# Mutations in a nanobody modelled against CyaY

The target is the iron donor protein CyaY from Candidatus Megaera.

Target sequence: MINDKDFAKEVTRIINLIAKTIEDNDITGNIDVDVNGDILNITTQSGIFVLNKQASVKEIWLSSPVSGPYHFLHDGKSWKSKSGKELFSVLSKDLDIQIKDLL

Starting nanobody, numbered sequentially along the chain: QVQLVESGGGLVQAGGSLRLSCAASGFTVYNYNMHWYRQAPGKEREWVAAIAAGSDVTHYADSVKGRFTISRDNAKNTVYLQMNSLKPEDTAVYYCNVMILIGGRYLEEYWGQGTQVTVSS

In silico complex, binder last:
């Protein structure tokens, strides 16, 4: 079970990891990444992704223009939606960029 | 206040067509990713289609690709789902969905009440 301090720290780490990975692997230069506080905006030719911390429920919410909305909850191992979709897998598929948690 | 109201459902024979509407109020549909979902009896809600914020880019679930078309009429603040070549397995309640960034800080998620589509064989 993740506590409030660990949740905030982990989400900040995840947002920065995703942003850095996209910037490093955007070979065509077609993706714009903007981090504004707890909000990650990813502007692509497929549309605009919005990823946001939801502290009251300890979730990560994603609005994907490609595959729909997600509410990710940490299950002790990874960030999973109610349908069992994993956060990094969803982003990797939707962005066609390999995004992995380094741990 | 944000509201989504679906309409256009009904009973149709296999091979037929229907057009669903999602009338939105309280926000501008062009500014947000808009989605259609469906839920068949005894099944989990299934994503169907999306139209991306600020563009005419569209995406579809494999099960409906080539048969369904999502579109938007900004003047009417309405999103459509044109459903062609309907099959009995398309029978479901269809919902539209949006996530809106409130106050530049939090996403909120909104669903319509749904509209029933029944495809008879």

All structures and binding outcomes here are computational estimates, and none has been measured.

## Step 1: Glycine in place of Asn33, phenylalanine in place of Leu101, proline in place of Arg105, arginine in place of Tyr106

Predicted binding is far weaker than for the starting nanobody, and no reliable pose emerges. In CDR1, Asn33 hydrogen-bonds to target Ser63 and the backbone of target Ile48, which glycine cannot reproduce. Proline may also disturb the CDR3 backbone bond from position 105 to target Asn52.

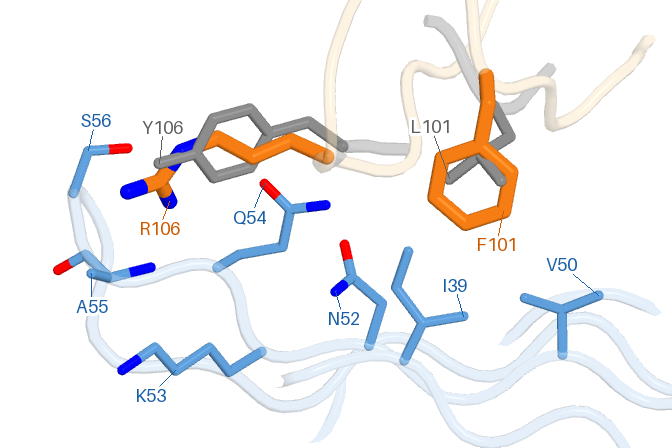
Arg106 and Phe101 near target Ile39, Asn52 and Gln54, with old side chains gray, new ones orange and target residues blue. Only one of the repeated predictions is pictured each time, with dashes for its possible hydrogen bonds; the description keeps to bonds found in a majority of the models.

## Step 2: Alanine in place of Val57, arginine in place of His59, lysine in place of Asn97, valine in place of Leu107

The modelled interface deteriorates sharply, leaving the pose uncertain. In CDR2, Val57 rests against target Ser46 and His59 hydrogen-bonds to that residue's backbone. Leu107 lies against target Val50, Asn52 and Trp61, which a shorter valine may struggle to reach.

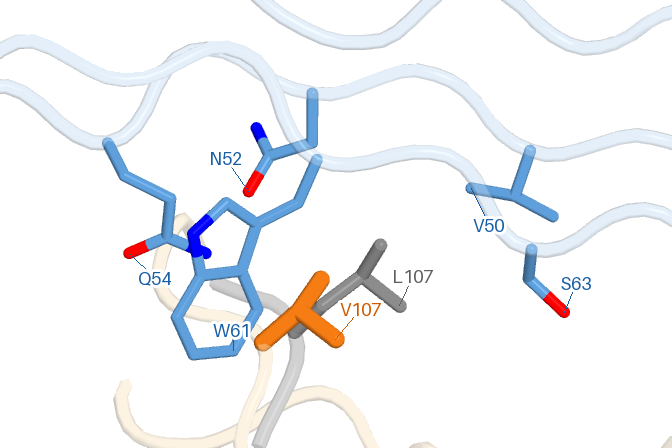
Val107 overlaid on the earlier pose, near target Val50, Asn52 and Trp61.

## Step 3: Leucine in place of His35, phenylalanine in place of Asn97, serine in place of Gly104, valine in place of Leu107

This combination is computed to be highly unfavorable and yields no dependable pose. It replaces the His35 ring that sits against target Gly68 and Pro69, and again shortens residue 107. No single mutation can be blamed.

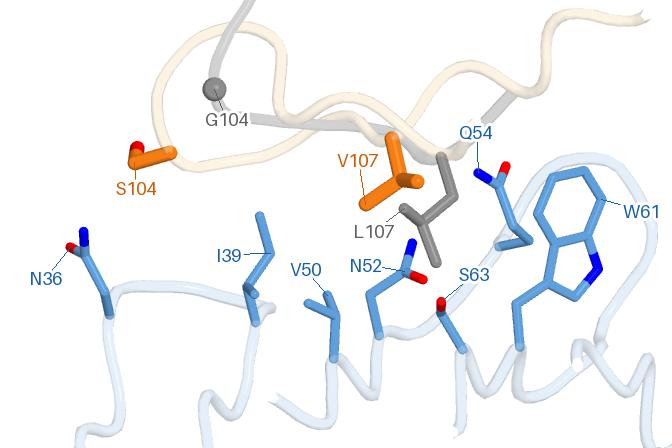
Val107 and Ser104 with target Ile39, Val50 and Trp61.

## Step 4: Tyrosine in place of Asn33, threonine in place of Asn97, valine in place of Gly104, isoleucine in place of Glu109

Predicted binding is much weaker, with no trustworthy placement. Tyrosine is probably too large to mimic the hydrogen bonds of Asn33, and isoleucine cannot make the one from Glu109 to target His71.

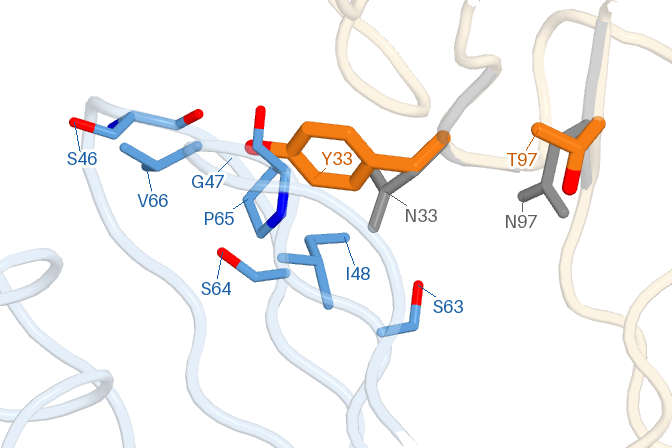
Tyr33 and Thr97 overlaid on the earlier pose, with target Ile48, Ser63 and Pro65.

## Step 5: Aspartate in place of Arg105, methionine in place of Leu107

Predicted binding is essentially unchanged, so the starting design remains the current lead. Residue 105 bonds to target Asn52 through its backbone, and that bond survives the charge reversal. Met107 keeps leucine's packing and adds target Leu51, retaining the backbone bond to target Gln54 but losing the one to Asn52.

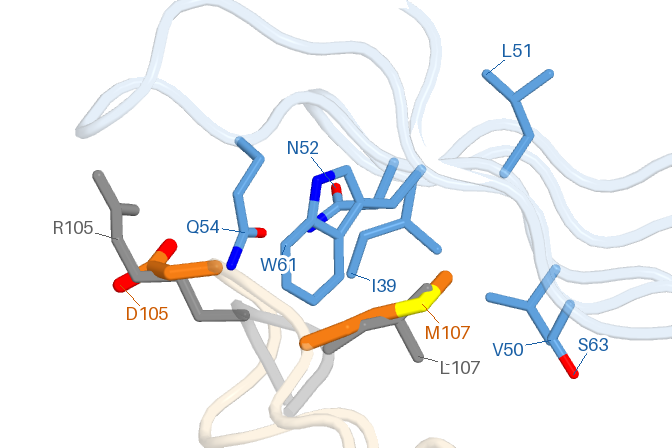
Met107 and Asp105 with target Val50, Leu51, Asn52 and Trp61.

## Step 6: Arginine in place of Gly104, methionine in place of Leu107

The modelled interface improves, and both mutations enter the current lead. Whereas Gly104 only grazes target Ile39, arginine packs against it, plausibly through its aliphatic stem. Met107 still covers target Val50, Asn52 and Trp61. The neutral result with methionine in step 5 points toward arginine, although neither is tested alone.

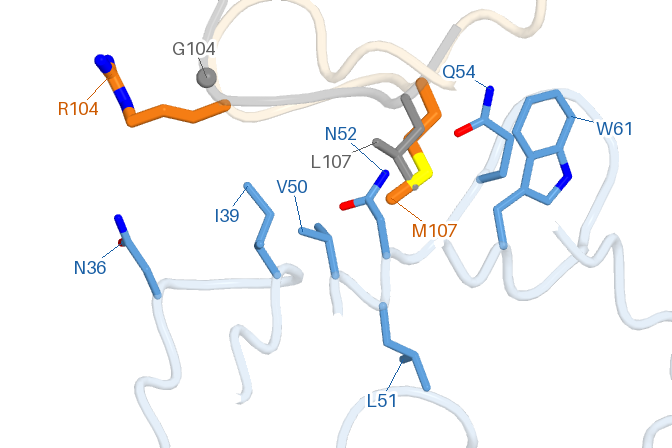
Met107 and Arg104 with target Ile39, Val50 and Trp61.

## Step 7: Tyrosine in place of Leu101

Predicted binding is weaker than for the current lead. Leu101, in CDR3, packs against target Ile39. Tyrosine also reaches target Val50, and Met107 gains target Leu51, so the added contacts do not explain the decline.

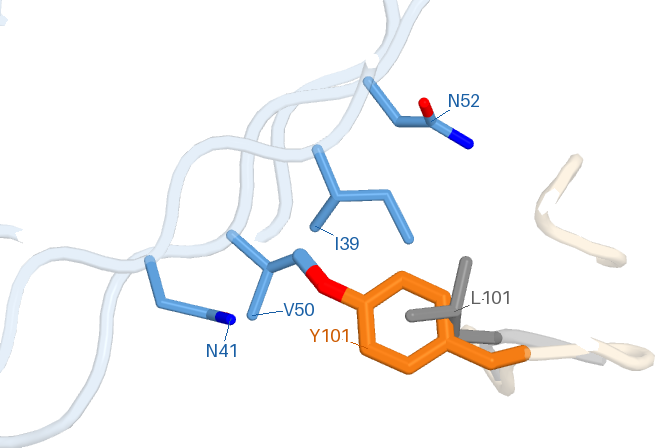
Tyr101 beside target Ile39 and Val50.

## Step 8: Glutamate in place of Leu101

This mutation is computed to be unfavorable. Glutamate still touches target Ile39, but a carboxylate probably suits that nonpolar neighbor poorly. Arg105 loses its backbone bond to target Asn52, while Met99 gains contact with target Leu62.

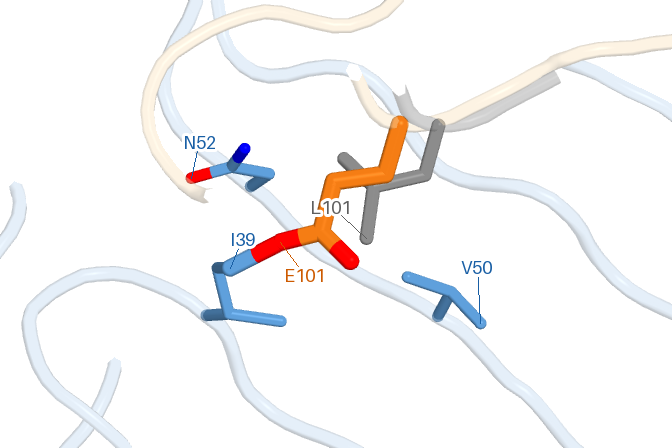
Glu101 beside target Ile39, Val50 and Asn52.

## Step 9: Phenylalanine in place of Leu101

The modelled interface deteriorates greatly. Like tyrosine, phenylalanine contacts target Ile39 and Val50, but here Met107 loses its packing against target Asn52. Both results suggest that a rigid ring fits less well than leucine, so hydrophobicity alone seems insufficient.

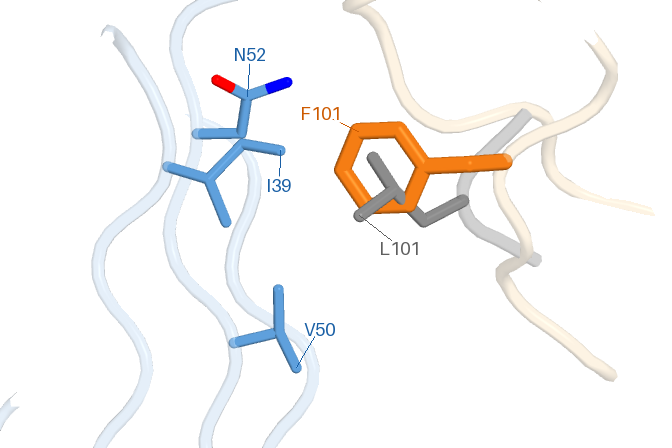
Phe101 beside target Ile39, Val50 and Asn52.

## Step 10: Serine in place of Ala53, asparagine in place of Gly54, arginine in place of Gly103, glutamate in place of Arg105

Predicted binding is stronger, and all four mutations join the current lead. Ser53 and Asn54 bring CDR2 into light contact with target Ile48, Arg103 finds no stable partner, and Glu105 preserves the backbone bond to target Asn52. These small differences leave the gain largely unexplained.

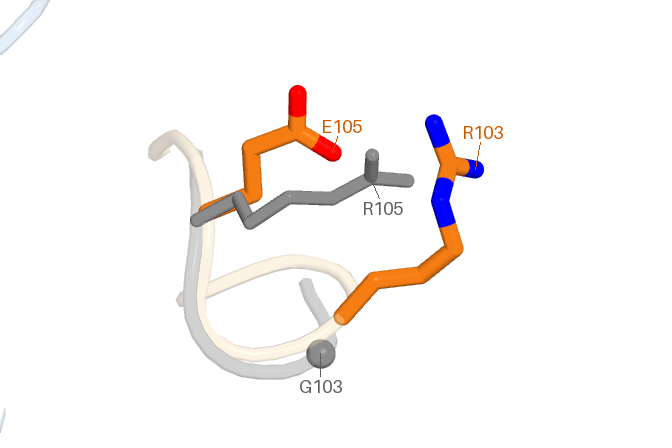
Glu105 and Arg103, with no target residue close enough to draw.

## Step 11: Leucine in place of Ala52

On its own, this mutation is computed to be strongly unfavorable, and the pose becomes unreliable. Ala52 in CDR2 just brushes target Ser46, Gly47 and Pro65. Its light contact probably reflects a tight space that cannot hold leucine.

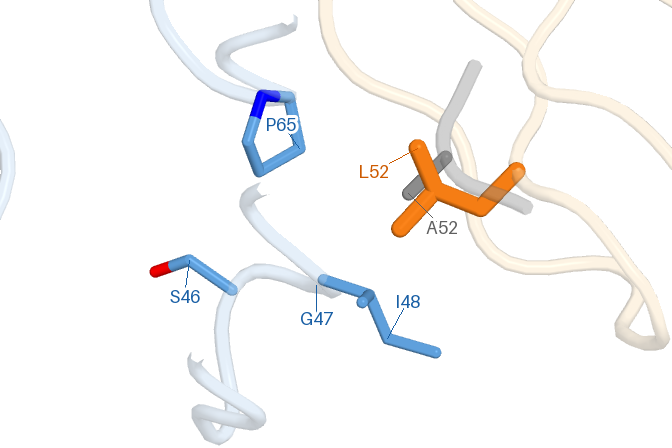
Leu52 near target Ser46, Gly47 and Pro65.

## Step 12: Phenylalanine in place of Asn33, lysine in place of Leu101, tyrosine in place of Arg104, arginine in place of Glu105

Predicted binding is far weaker, without a credible pose. Phenylalanine cannot supply the Asn33 hydrogen bonds, and lysine puts a charge where Leu101 meets target Ile39. Either could contribute.

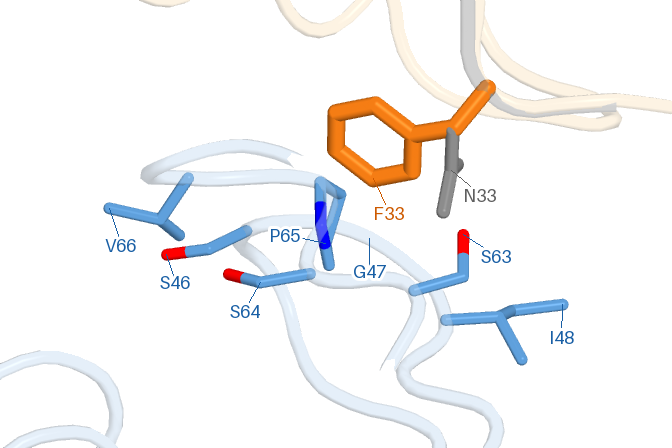
Phe33 overlaid on the earlier pose, near target Ile48, Ser63 and Pro65.

## Step 13: Alanine in place of Tyr32

The modelled interface improves, and Ala32 is carried into the current lead. Neither side chain makes steady contact with the target. Nearby, however, His35 gains a hydrogen bond to the backbone of target Ser64 and packs against target Pro65, while Asn97 settles against target Pro69. Removing the ring may let CDR1 seat more closely.

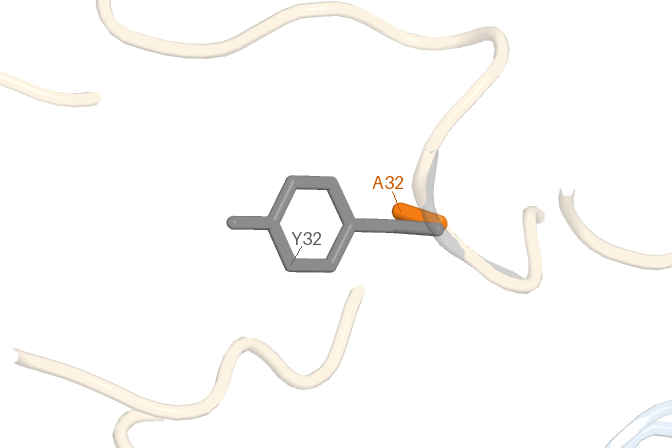
Ala32, with no target residue close enough to draw.

## Step 14: Threonine in place of Arg104, tryptophan in place of Glu105, phenylalanine in place of Tyr106, arginine in place of Glu108

This set is computed to be very unfavorable. Trp105 keeps the backbone bond to target Asn52, and the other three positions remain peripheral, with residue 104 no longer skimming target Asn36. His35 loses its packing against target Pro65, but the contacts hardly account for so large a drop.

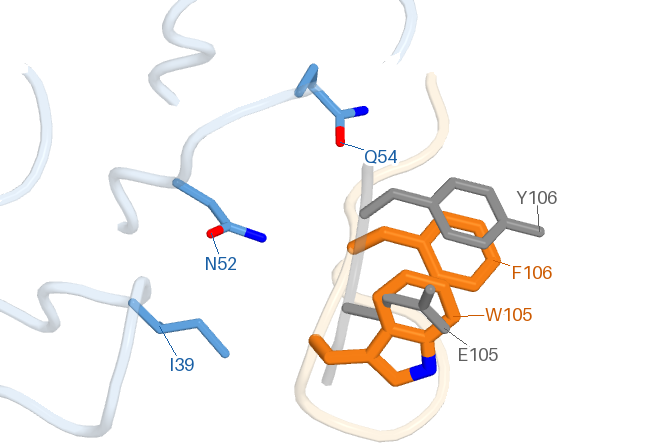
Trp105 and Phe106 with target Ile39, Asn52 and Gln54.

## Step 15: Lysine in place of Ser53, threonine in place of Leu101, aspartate in place of Glu108, arginine in place of Glu109

The modelled interface deteriorates severely, and no pose is well supported. Glu109 lies against target Pro69 and hydrogen-bonds to target His71, an arrangement that a longer, positive side chain may disrupt. Threonine also offers target Ile39 less nonpolar surface.

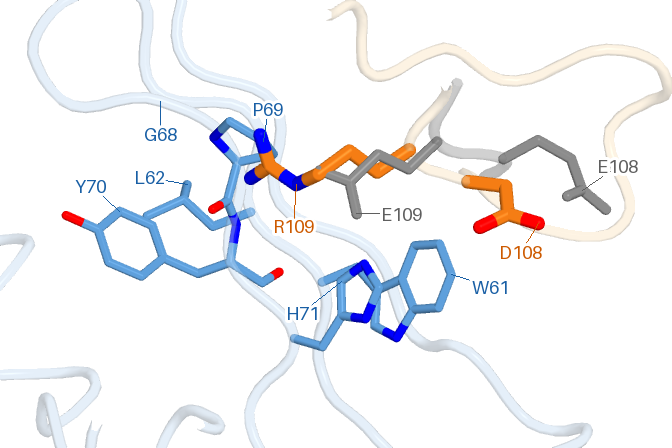
Arg109 and Asp108 overlaid on the earlier pose, near target Trp61, Pro69 and His71.

## Step 16: Threonine in place of Asn33, glutamate in place of Ala50, glutamine in place of Tyr106, tryptophan in place of Met107

Predicted binding is much weaker, with the placement unresolved. Threonine may be too short for the Asn33 bonds, glutamate brings charge near target Pro65, and tryptophan may crowd target Val50 and Trp61.

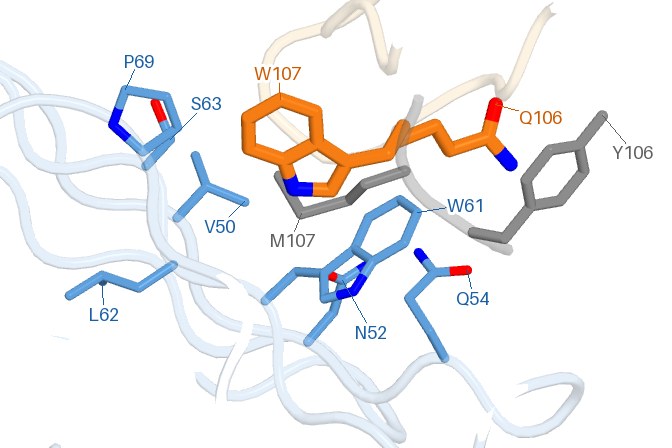
Trp107 and Gln106 with target Val50, Gln54 and Trp61.

## Step 17: Aspartate in place of Ala52, aspartate in place of Asn54

The pair is computed to be strongly unfavorable and gives no convincing pose. It introduces two negative charges where CDR2 skims the uncharged target stretch from Ser46 to Ile48. As in step 11, anything larger than alanine may be too much at position 52.

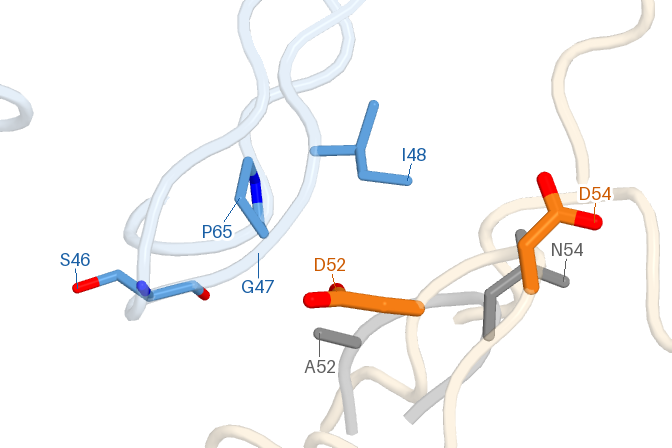
Asp52 and Asp54 near target Ser46, Gly47 and Ile48.

## Step 18: Leucine in place of Ala50

Predicted binding is far weaker. Leucine turns a marginal contact with target Pro65 into full packing, Ala52 also meets that proline, and Ser53 bonds to the backbone of target Ile48. However, His35 loses its bond to target Ser64 and its packing against target Pro65 and Gly68. The added bulk apparently displaces a more valuable interaction.

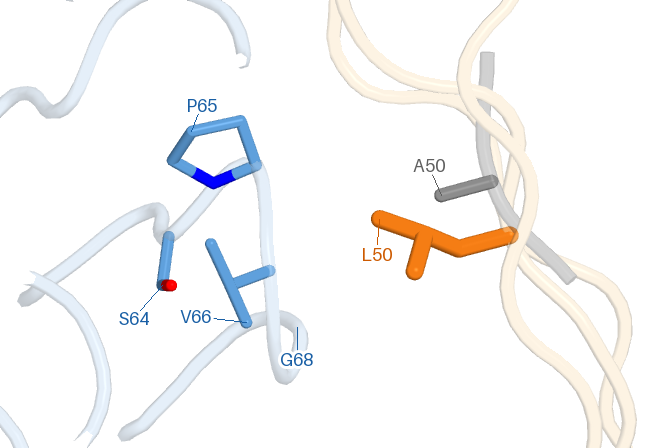
Leu50 beside target Ser64, Pro65 and Gly68.

## Step 19: Leucine in place of Asn33, threonine in place of Ser53

The modelled interface deteriorates drastically, leaving no dependable pose. Leucine resembles asparagine in size but lacks the amide that bonds to target Ile48 and Ser63. That loss is the likelier cause, although Thr53 is not tested separately.

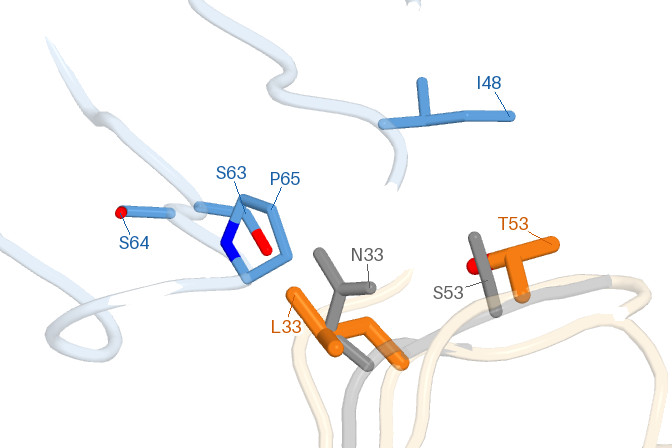
Leu33 and Thr53 with target Ile48, Ser63 and Pro65.

## The final design and what the predictions favor

The best design is the lead from step 13, carrying Ala32, Ser53, Asn54, Arg103, Arg104, Glu105 and Met107. Its interface is modelled with confidence, and predicted binding is far stronger than at the start.

Final sequence: QVQLVESGGGLVQAGGSLRLSCAASGFTVYNANMHWYRQAPGKEREWVAAIASNSDVTHYADSVKGRFTISRDNAKNTVYLQMNSLKPEDTAVYYCNVMILIRREYMEEYWGQGTQVTVSS

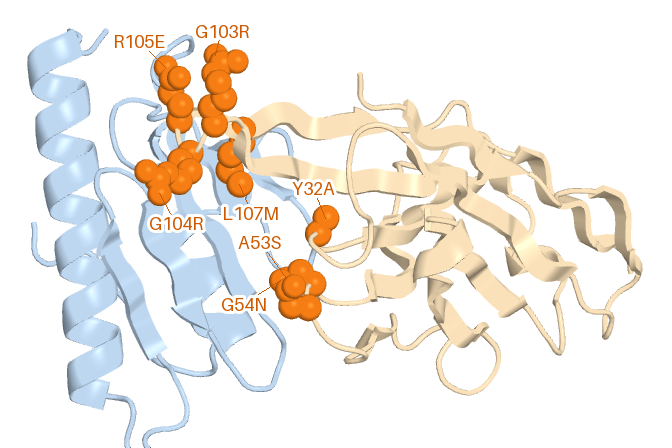
The final complex, with the target pale blue, the nanobody pale orange and mutated side chains as orange spheres.

The predictions favor a close fit around the target loop from Ser64 to Gly68 and the adjoining Pro69, which nanobody His35, Tyr37, Trp47, Asn97 and Met99 enclose. Polar side chains anchor this fit: Asn33 to target Ile48 and Ser63, His35 to target Ser64, His59 to target Ser46, and Glu109 to target His71. Every variant lacking Asn33 fares far worse, though always with other mutations present.

In CDR3, the models favor leucine at 101 against target Ile39, and methionine or leucine at 107 against target Val50 and Trp61. Position 105 bonds through its backbone and tolerates either charge. Alanine is preferred at nanobody positions 32, 50 and 52. The predictions argue against bulk at 50 and 52, and against rings or charge at 101, even when the larger side chain adds contacts.